Fitting a nanobody to UPF0235 protein AM324_05585

The nanobody covers a patch of helices and adjoining loops where arginines and glutamates lie beside hydrophobic side chains and exposed backbone. This surface belongs to UPF0235 protein AM324_05585 from Candidatus Thorarchaeota archaeon SMTZ1-83. Every structure and effect described here comes from comparing computer-predicted interfaces, and none is measured.

Target sequence: MEGWMFSLMFRHAVWENKEGTFIRITARPKSKSRELVLSLEDESLVVNLTSPAREGKANTELLKRLSRLLGVSGGRVSLVSGHKSKGKTVFIEGLTAEQVLRILQEVTNDK

Starting nanobody: EVQLVESGGGLVQAGGSLRLSCVASGITISNHRMAWYRQPPGNERDWVATIDSTRIDYADSVKGRFTVSRDNAKNTLYLQMNSLEPEDTATYYCWDSDEAIWGQGTLVTVSS

Computed backbone of the complex, before any changes:
């Protein structure tokens, strides 16, 4: 699938501005899964976090693991909204939505 | 027909050095966002370093020990790995973000 078509398909989960890309997250805290990404869905990226959903521990884990997945330093990943919610929005400085989606596609399509 | 082929892996003692190469064919990688990832045995693929037209980023665990570079004339991405530790043992993969392709990987084993 060409990148622009894939970007249109998931535009509610992953979208960009001139400075970077936003990702809508549905977080599953206290997960026993070792894999960060459970699925990429129309409206959000569903992720597994091992930390409890309190005192920012799940948020810290999310940002760290997402930065490593996407291949950017931790300072380029920030939480924009949803600090106390399983529904969160993160911002990735310096990546386009297509670049983000290509990595996400690889990890969710892995058989 | 587009390919990335890694080489330079092998067995090395802790404290040693290796240089990995990733040769691209069928595409020109100048100005592409390129990265090195590695997969330790029994673990998920993990980011090592990224280079694009404006900057280079490193994972904290390799900063100061590894250097990524590219030679546009040879269409080749490099990873210089110094002060290797047993924890650096992994299969190393080259990734072209613009083309969404991986290389086949090259195994690095660091013995104590």

Residues are numbered sequentially along each chain, without an antibody numbering scheme. Every swap is in the binder, and each variant is compared with the parent, the best design so far.

What happens with Arg55Leu and Trp95Leu together? Arg55 in CDR2 lies against the target's Arg76 despite their like charges, and Trp95 in CDR3 packs on target Ile103 and Glu106. Predicted binding is much weaker, with no reliable placement of the nanobody. Leucine may cover too little of the helix that tryptophan rests on, but either swap could be responsible.

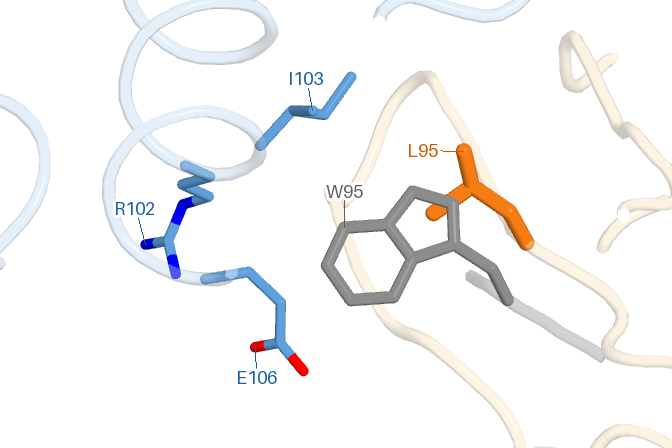
Trp95Leu beside target Arg102, Ile103 and Glu106, with the old side chain gray, the new one orange and target residues blue. The close-ups each come from a single predicted structure, whose polar contacts are dashed; the discussion ignores those that don't recur across predictions.

How does Ala100Val fare? Ala100 in CDR3 rests on the target's Arg102. Computed binding goes up, and this variant becomes the parent. Valine reaches both Arg102 and Glu106, so its extra methyl groups probably add useful packing. Contacts also shift elsewhere: binder Tyr37 gains a hydrogen bond to the target's Arg68 backbone, while binder Glu44 loses its salt bridge to Arg65.

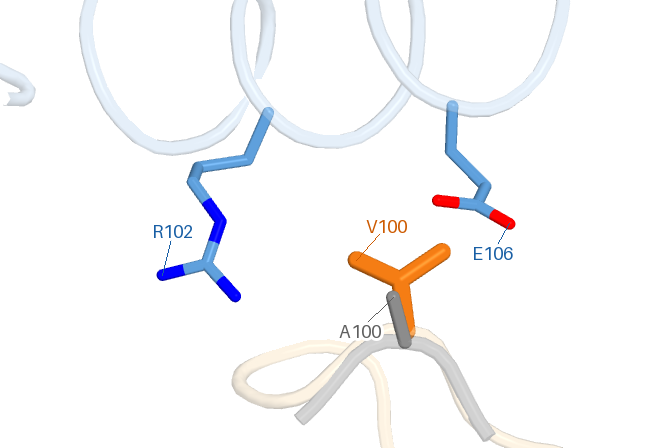
Ala100Val near target Arg102 and Glu106, with the old binder overlaid on the new pose.

What do Ser97Leu and Asp98Asn do in CDR3? Ser97 only grazes target Ile103, and the backbone of Asp98 hydrogen-bonds to Arg102. The calculation strongly disfavors the pair and finds no dependable pose. Leucine may crowd the helix, or the lost negative charge may matter near Arg102.

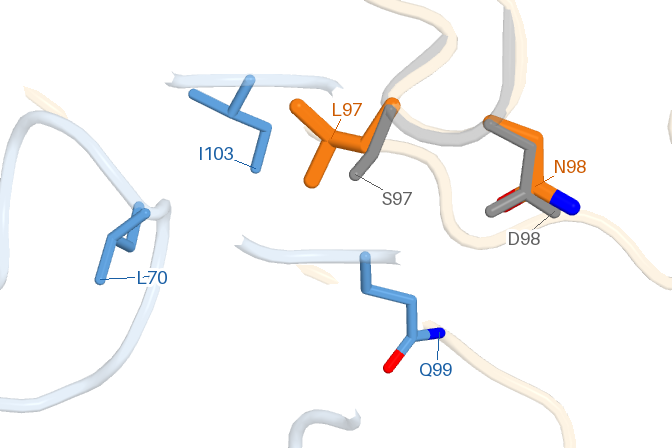
Ser97Leu and Asp98Asn overlaid on the parent's pose, with target Leu70, Gln99 and Ile103.

What is the effect of Val100Asp? The parent's valine sits against target Arg102 and Glu106. Predicted affinity decreases sharply, and the docking becomes uncertain. Aspartate could in principle pair with the arginine, but it likely suffers from placing a negative charge beside Glu106, where a nonpolar side chain fits.

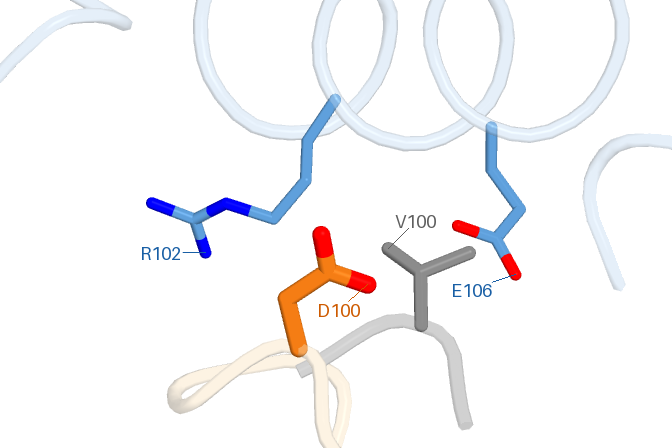
Val100Asp beside target Arg102 and Glu106.

And Arg55Tyr with Val100Tyr? Arg55 contacts target Arg76, while Val100 contacts Arg102 and Glu106. Computed binding goes far down, leaving no trustworthy complex. A ring may be too bulky at position 100, although the change at 55 could equally be the cause.

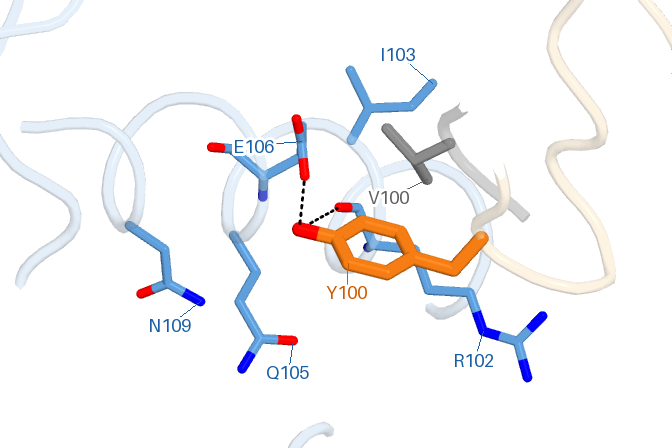
Val100Tyr among target Arg102, Ile103, Gln105, Glu106 and Asn109.

How does the combination of Arg33Met, Arg55Leu and Glu99Asp compare? Arg33 in CDR1 hydrogen-bonds to the backbone of target Leu70 and Gly71 and packs on Leu95. Arg55 neighbors Arg76, and Glu99 in CDR3 has no lasting contact. Predicted binding is far weaker, with no settled pose. Methionine keeps much of arginine's length but cannot donate those hydrogen bonds, one plausible cause among the three swaps.

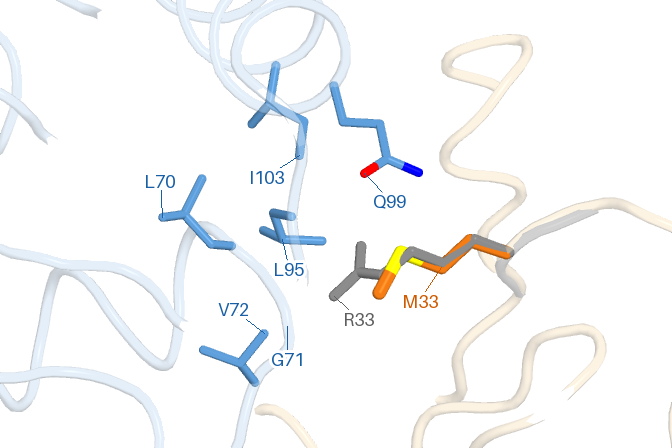
Arg33Met overlaid on the parent's pose, with target Leu70, Gly71, Val72, Leu95, Gln99 and Ile103.

What follows from Asp57Ser and Trp95Asn? In this parent, Asp57 in CDR2 forms a salt bridge with target Arg76, and Trp95 leans on Ile103. Predicted affinity decreases greatly, and the model cannot place the binder with confidence. The variant gives up both a charge pair and a broad hydrophobic face, and either loss might suffice.

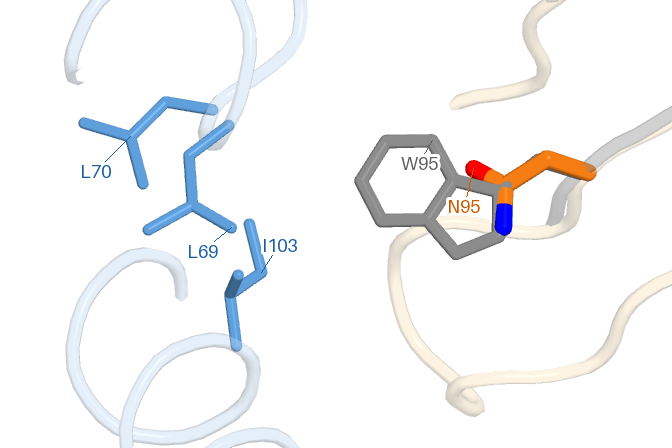
Trp95Asn overlaid on the parent's pose, with target Leu69, Leu70 and Ile103.

How do Arg55Tyr and Trp95Leu behave as a pair? The old residues touch target Arg76 and Ile103, respectively. This variant is heavily disfavored by the calculation and has no convincing pose. Both swaps have now appeared with different partners and the same result, yet neither is tested alone, so their effects remain entangled.

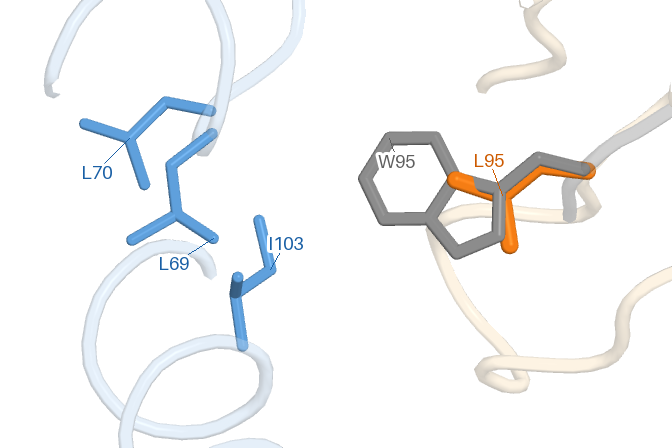
Trp95Leu overlaid on the parent's pose, with target Leu69, Leu70 and Ile103.

What about Ser53Thr with Ser97Asn? Ser53 in CDR2 makes no steady contact, and Ser97 just brushes target Ile103. Predicted binding is stronger, and both swaps pass into the new parent. Thr53 still has no steady partner, while Asn97 packs against Ile103, suggesting that a modestly larger polar residue fills a gap. Binder Arg55 also gains a salt bridge to target Glu93, and Asp57 packs on Val72 and Arg76, so the credit cannot be assigned to one contact.

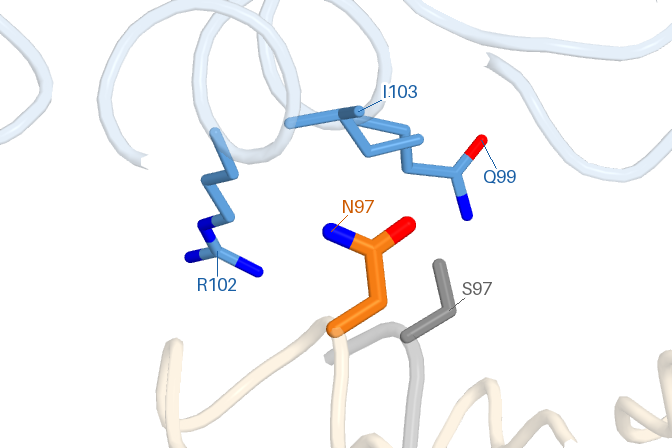
Ser97Asn beside target Gln99, Arg102 and Ile103.

What comes of Asn31Thr, Asp98Gln and Val100Ala? Asn31 in CDR1 has no regular partner, Asp98 now only skims target Arg102, and Val100 packs on Arg102 and Glu106. Computed binding goes up, making this variant the parent. Thr31 has no regular partner either, Gln98 hydrogen-bonds to Arg102 through its backbone, and Ala100 keeps the Arg102 contact alone. Binder Trp47 gains a hydrogen bond to the Gly71 backbone and Asn97 packs on target Gln99, though the bridge to Glu93 disappears. CDR3 may sit better as a whole, and valine's earlier advantage need not hold with new neighbors.

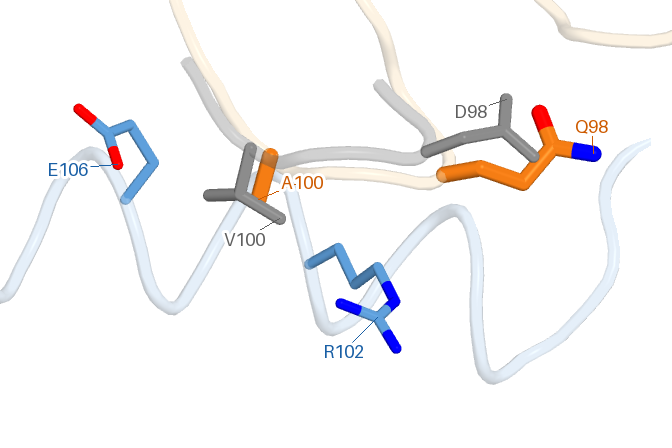
Asp98Gln and Val100Ala beside target Arg102 and Glu106.

Where do Arg33His and Asn97Ser lead? Arg33 holds the backbone of target Leu70 and Gly71 and touches Leu95. Asn97 hydrogen-bonds to the Gln99 backbone and packs on Gln99 and Ile103. Predicted affinity decreases steeply, and no clear pose emerges. Earlier parents dock with serine at 97, which makes the shorter reach of histidine at 33 the likelier problem.

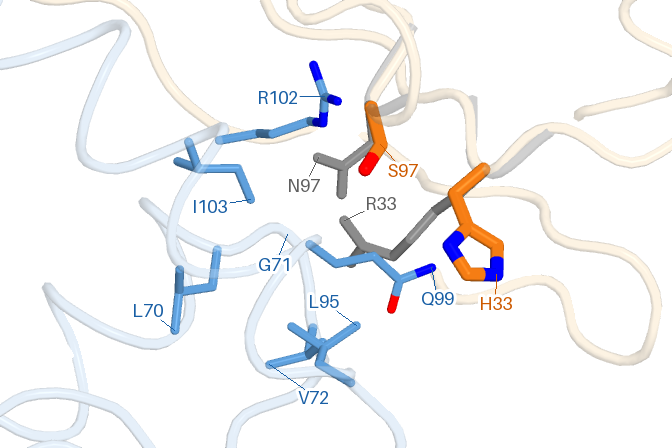
Arg33His and Asn97Ser overlaid on the parent's pose, with target Leu70, Gly71, Val72, Leu95, Gln99, Arg102 and Ile103.

What does Arg33Asn do on its own? It replaces the same link to target Leu70, Gly71 and Leu95. Predicted binding is much weaker, and the binder's position is left in doubt. This single swap shows that position 33 matters to the prediction. Asparagine can donate hydrogen bonds, but it is uncharged and probably too short to reach that backbone.

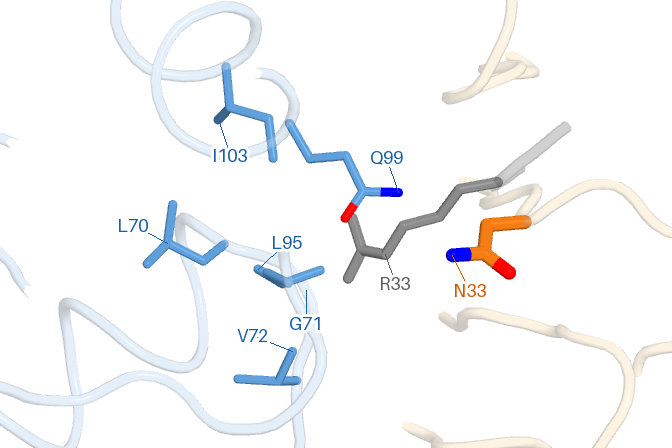
Arg33Asn near target Leu70, Gly71, Val72, Leu95, Gln99 and Ile103.

How does the interface respond to Gln98Ile? Gln98 meets target Arg102 through a backbone hydrogen bond. Computed binding goes down by a wide margin. Ile98 keeps that bond and binder Trp95 gains contact with Arg102, but Trp47 loses its bond to Gly71 and Trp102 its packing on Glu106. These small shifts do not explain so large a drop. Perhaps a branched, nonpolar residue suits the loop less well than aspartate or glutamine.

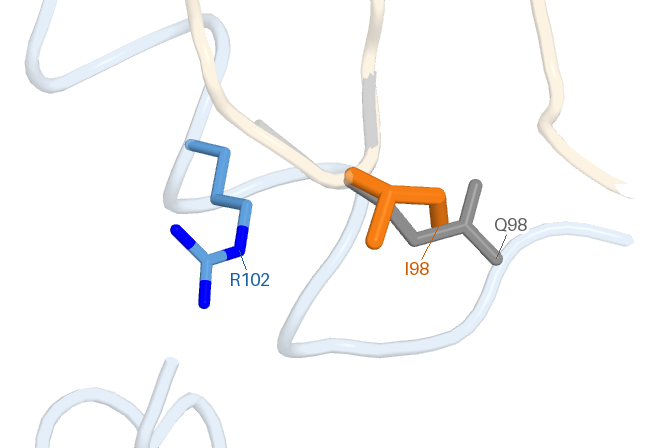
Gln98Ile beside target Arg102.

What results from Arg33Asp, Arg55Asp and Gln98Tyr? Arg33 bonds to target Leu70 and Gly71, Arg55 lies beside Arg76, and the Gln98 backbone bonds to Arg102. The calculation strongly disfavors this variant and offers no credible pose. Aspartate at 55 could complement Arg76, but at 33 it cannot donate to backbone carbonyls, which may outweigh any benefit.

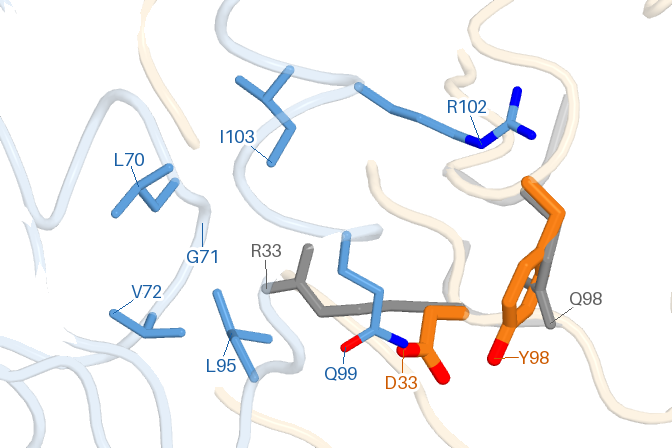
Arg33Asp and Gln98Tyr overlaid on the parent's pose, with target Leu70, Gly71, Val72, Leu95, Gln99, Arg102 and Ile103.

How do Thr28Asp and Asp57Glu fare? Thr28 in CDR1 has no persistent contact, and Asp57 pairs with target Arg76. Predicted affinity is about the same, so the parent stays. Asp28 finds no steady partner. Glu57 keeps the salt bridge, packs on Arg76 and hydrogen-bonds to the side chain and backbone of Ser73, while binder Trp47 loses its bond to Gly71. Either acid appears to serve here.

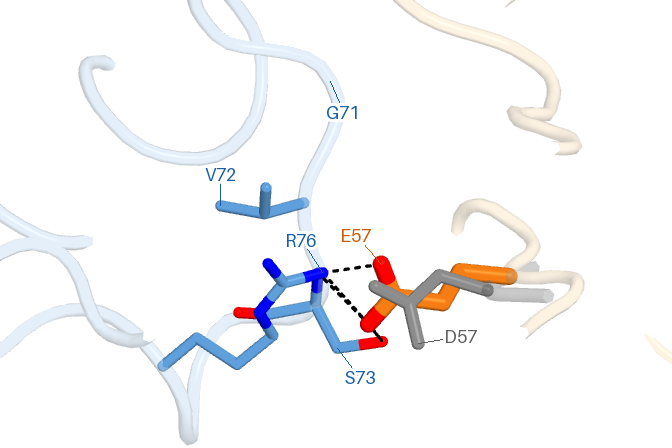
Asp57Glu near target Gly71, Val72, Ser73 and Arg76.

What does Glu99Gln change? The binder's Glu99 makes only glancing contact with target Arg102. Computed binding is essentially unchanged, and the swap is not kept. The new glutamine has no steady contact, and the bond from binder Trp47 to Gly71 again disappears. The charge at this position seems to contribute little.

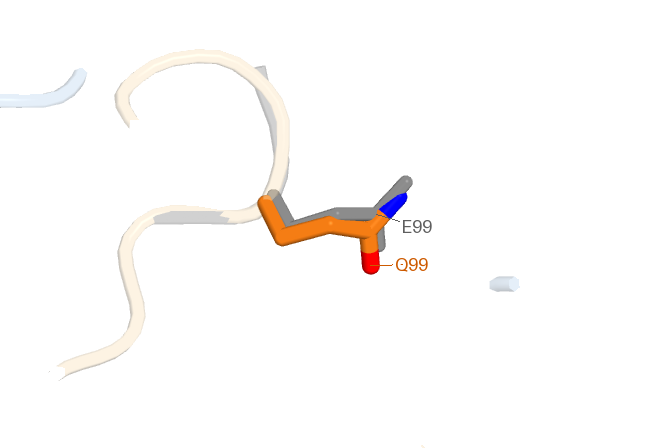
Glu99Gln, with no target residue close enough to be drawn.

The best design overall is the parent carrying Asn31Thr, Ser53Thr, Ser97Asn and Asp98Gln, with position 100 back at alanine. Its predicted binding is far stronger than that of the start, and its interface is modelled with confidence.

Final nanobody: EVQLVESGGGLVQAGGSLRLSCVASGITISTHRMAWYRQPPGNERDWVATIDTTRIDYADSVKGRFTVSRDNAKNTLYLQMNSLEPEDTATYYCWDNQEAIWGQGTLVTVSS

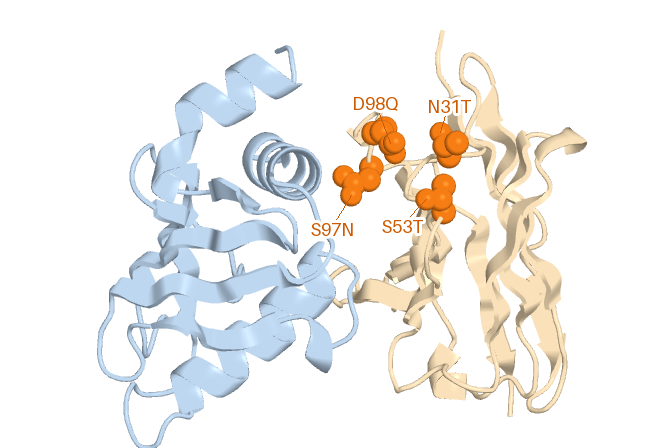
The final complex, with the target pale blue, the binder pale orange and side chains that differ from the start as orange spheres.

Against this target, the predictions favor a long, positive hydrogen-bond donor, arginine, at binder position 33 to reach the backbone of Leu70 and Gly71. Framework residues, unchanged throughout, surround that anchor: Tyr37 bonds to the target's Leu69 backbone, Asp46 pairs with Arg68, Trp47 covers Arg68 and Gly71 through Ser73, and Trp102 meets Glu106. In CDR2, Thr50 bonds to the Gly71 backbone, and an acid at 57 suits Arg76. Arg55 and Trp95 are safest retained, although each is only ever replaced alongside other swaps.

Along the target helix from Gln99 to Glu106, the predictions favor a broad aromatic at binder position 95, asparagine at 97, a polar residue such as glutamine at 98, and a small nonpolar residue at 100. The clearest things they advise against are shortening residue 33, putting isoleucine at 98 and placing an acid at 100 beside the target's Glu106.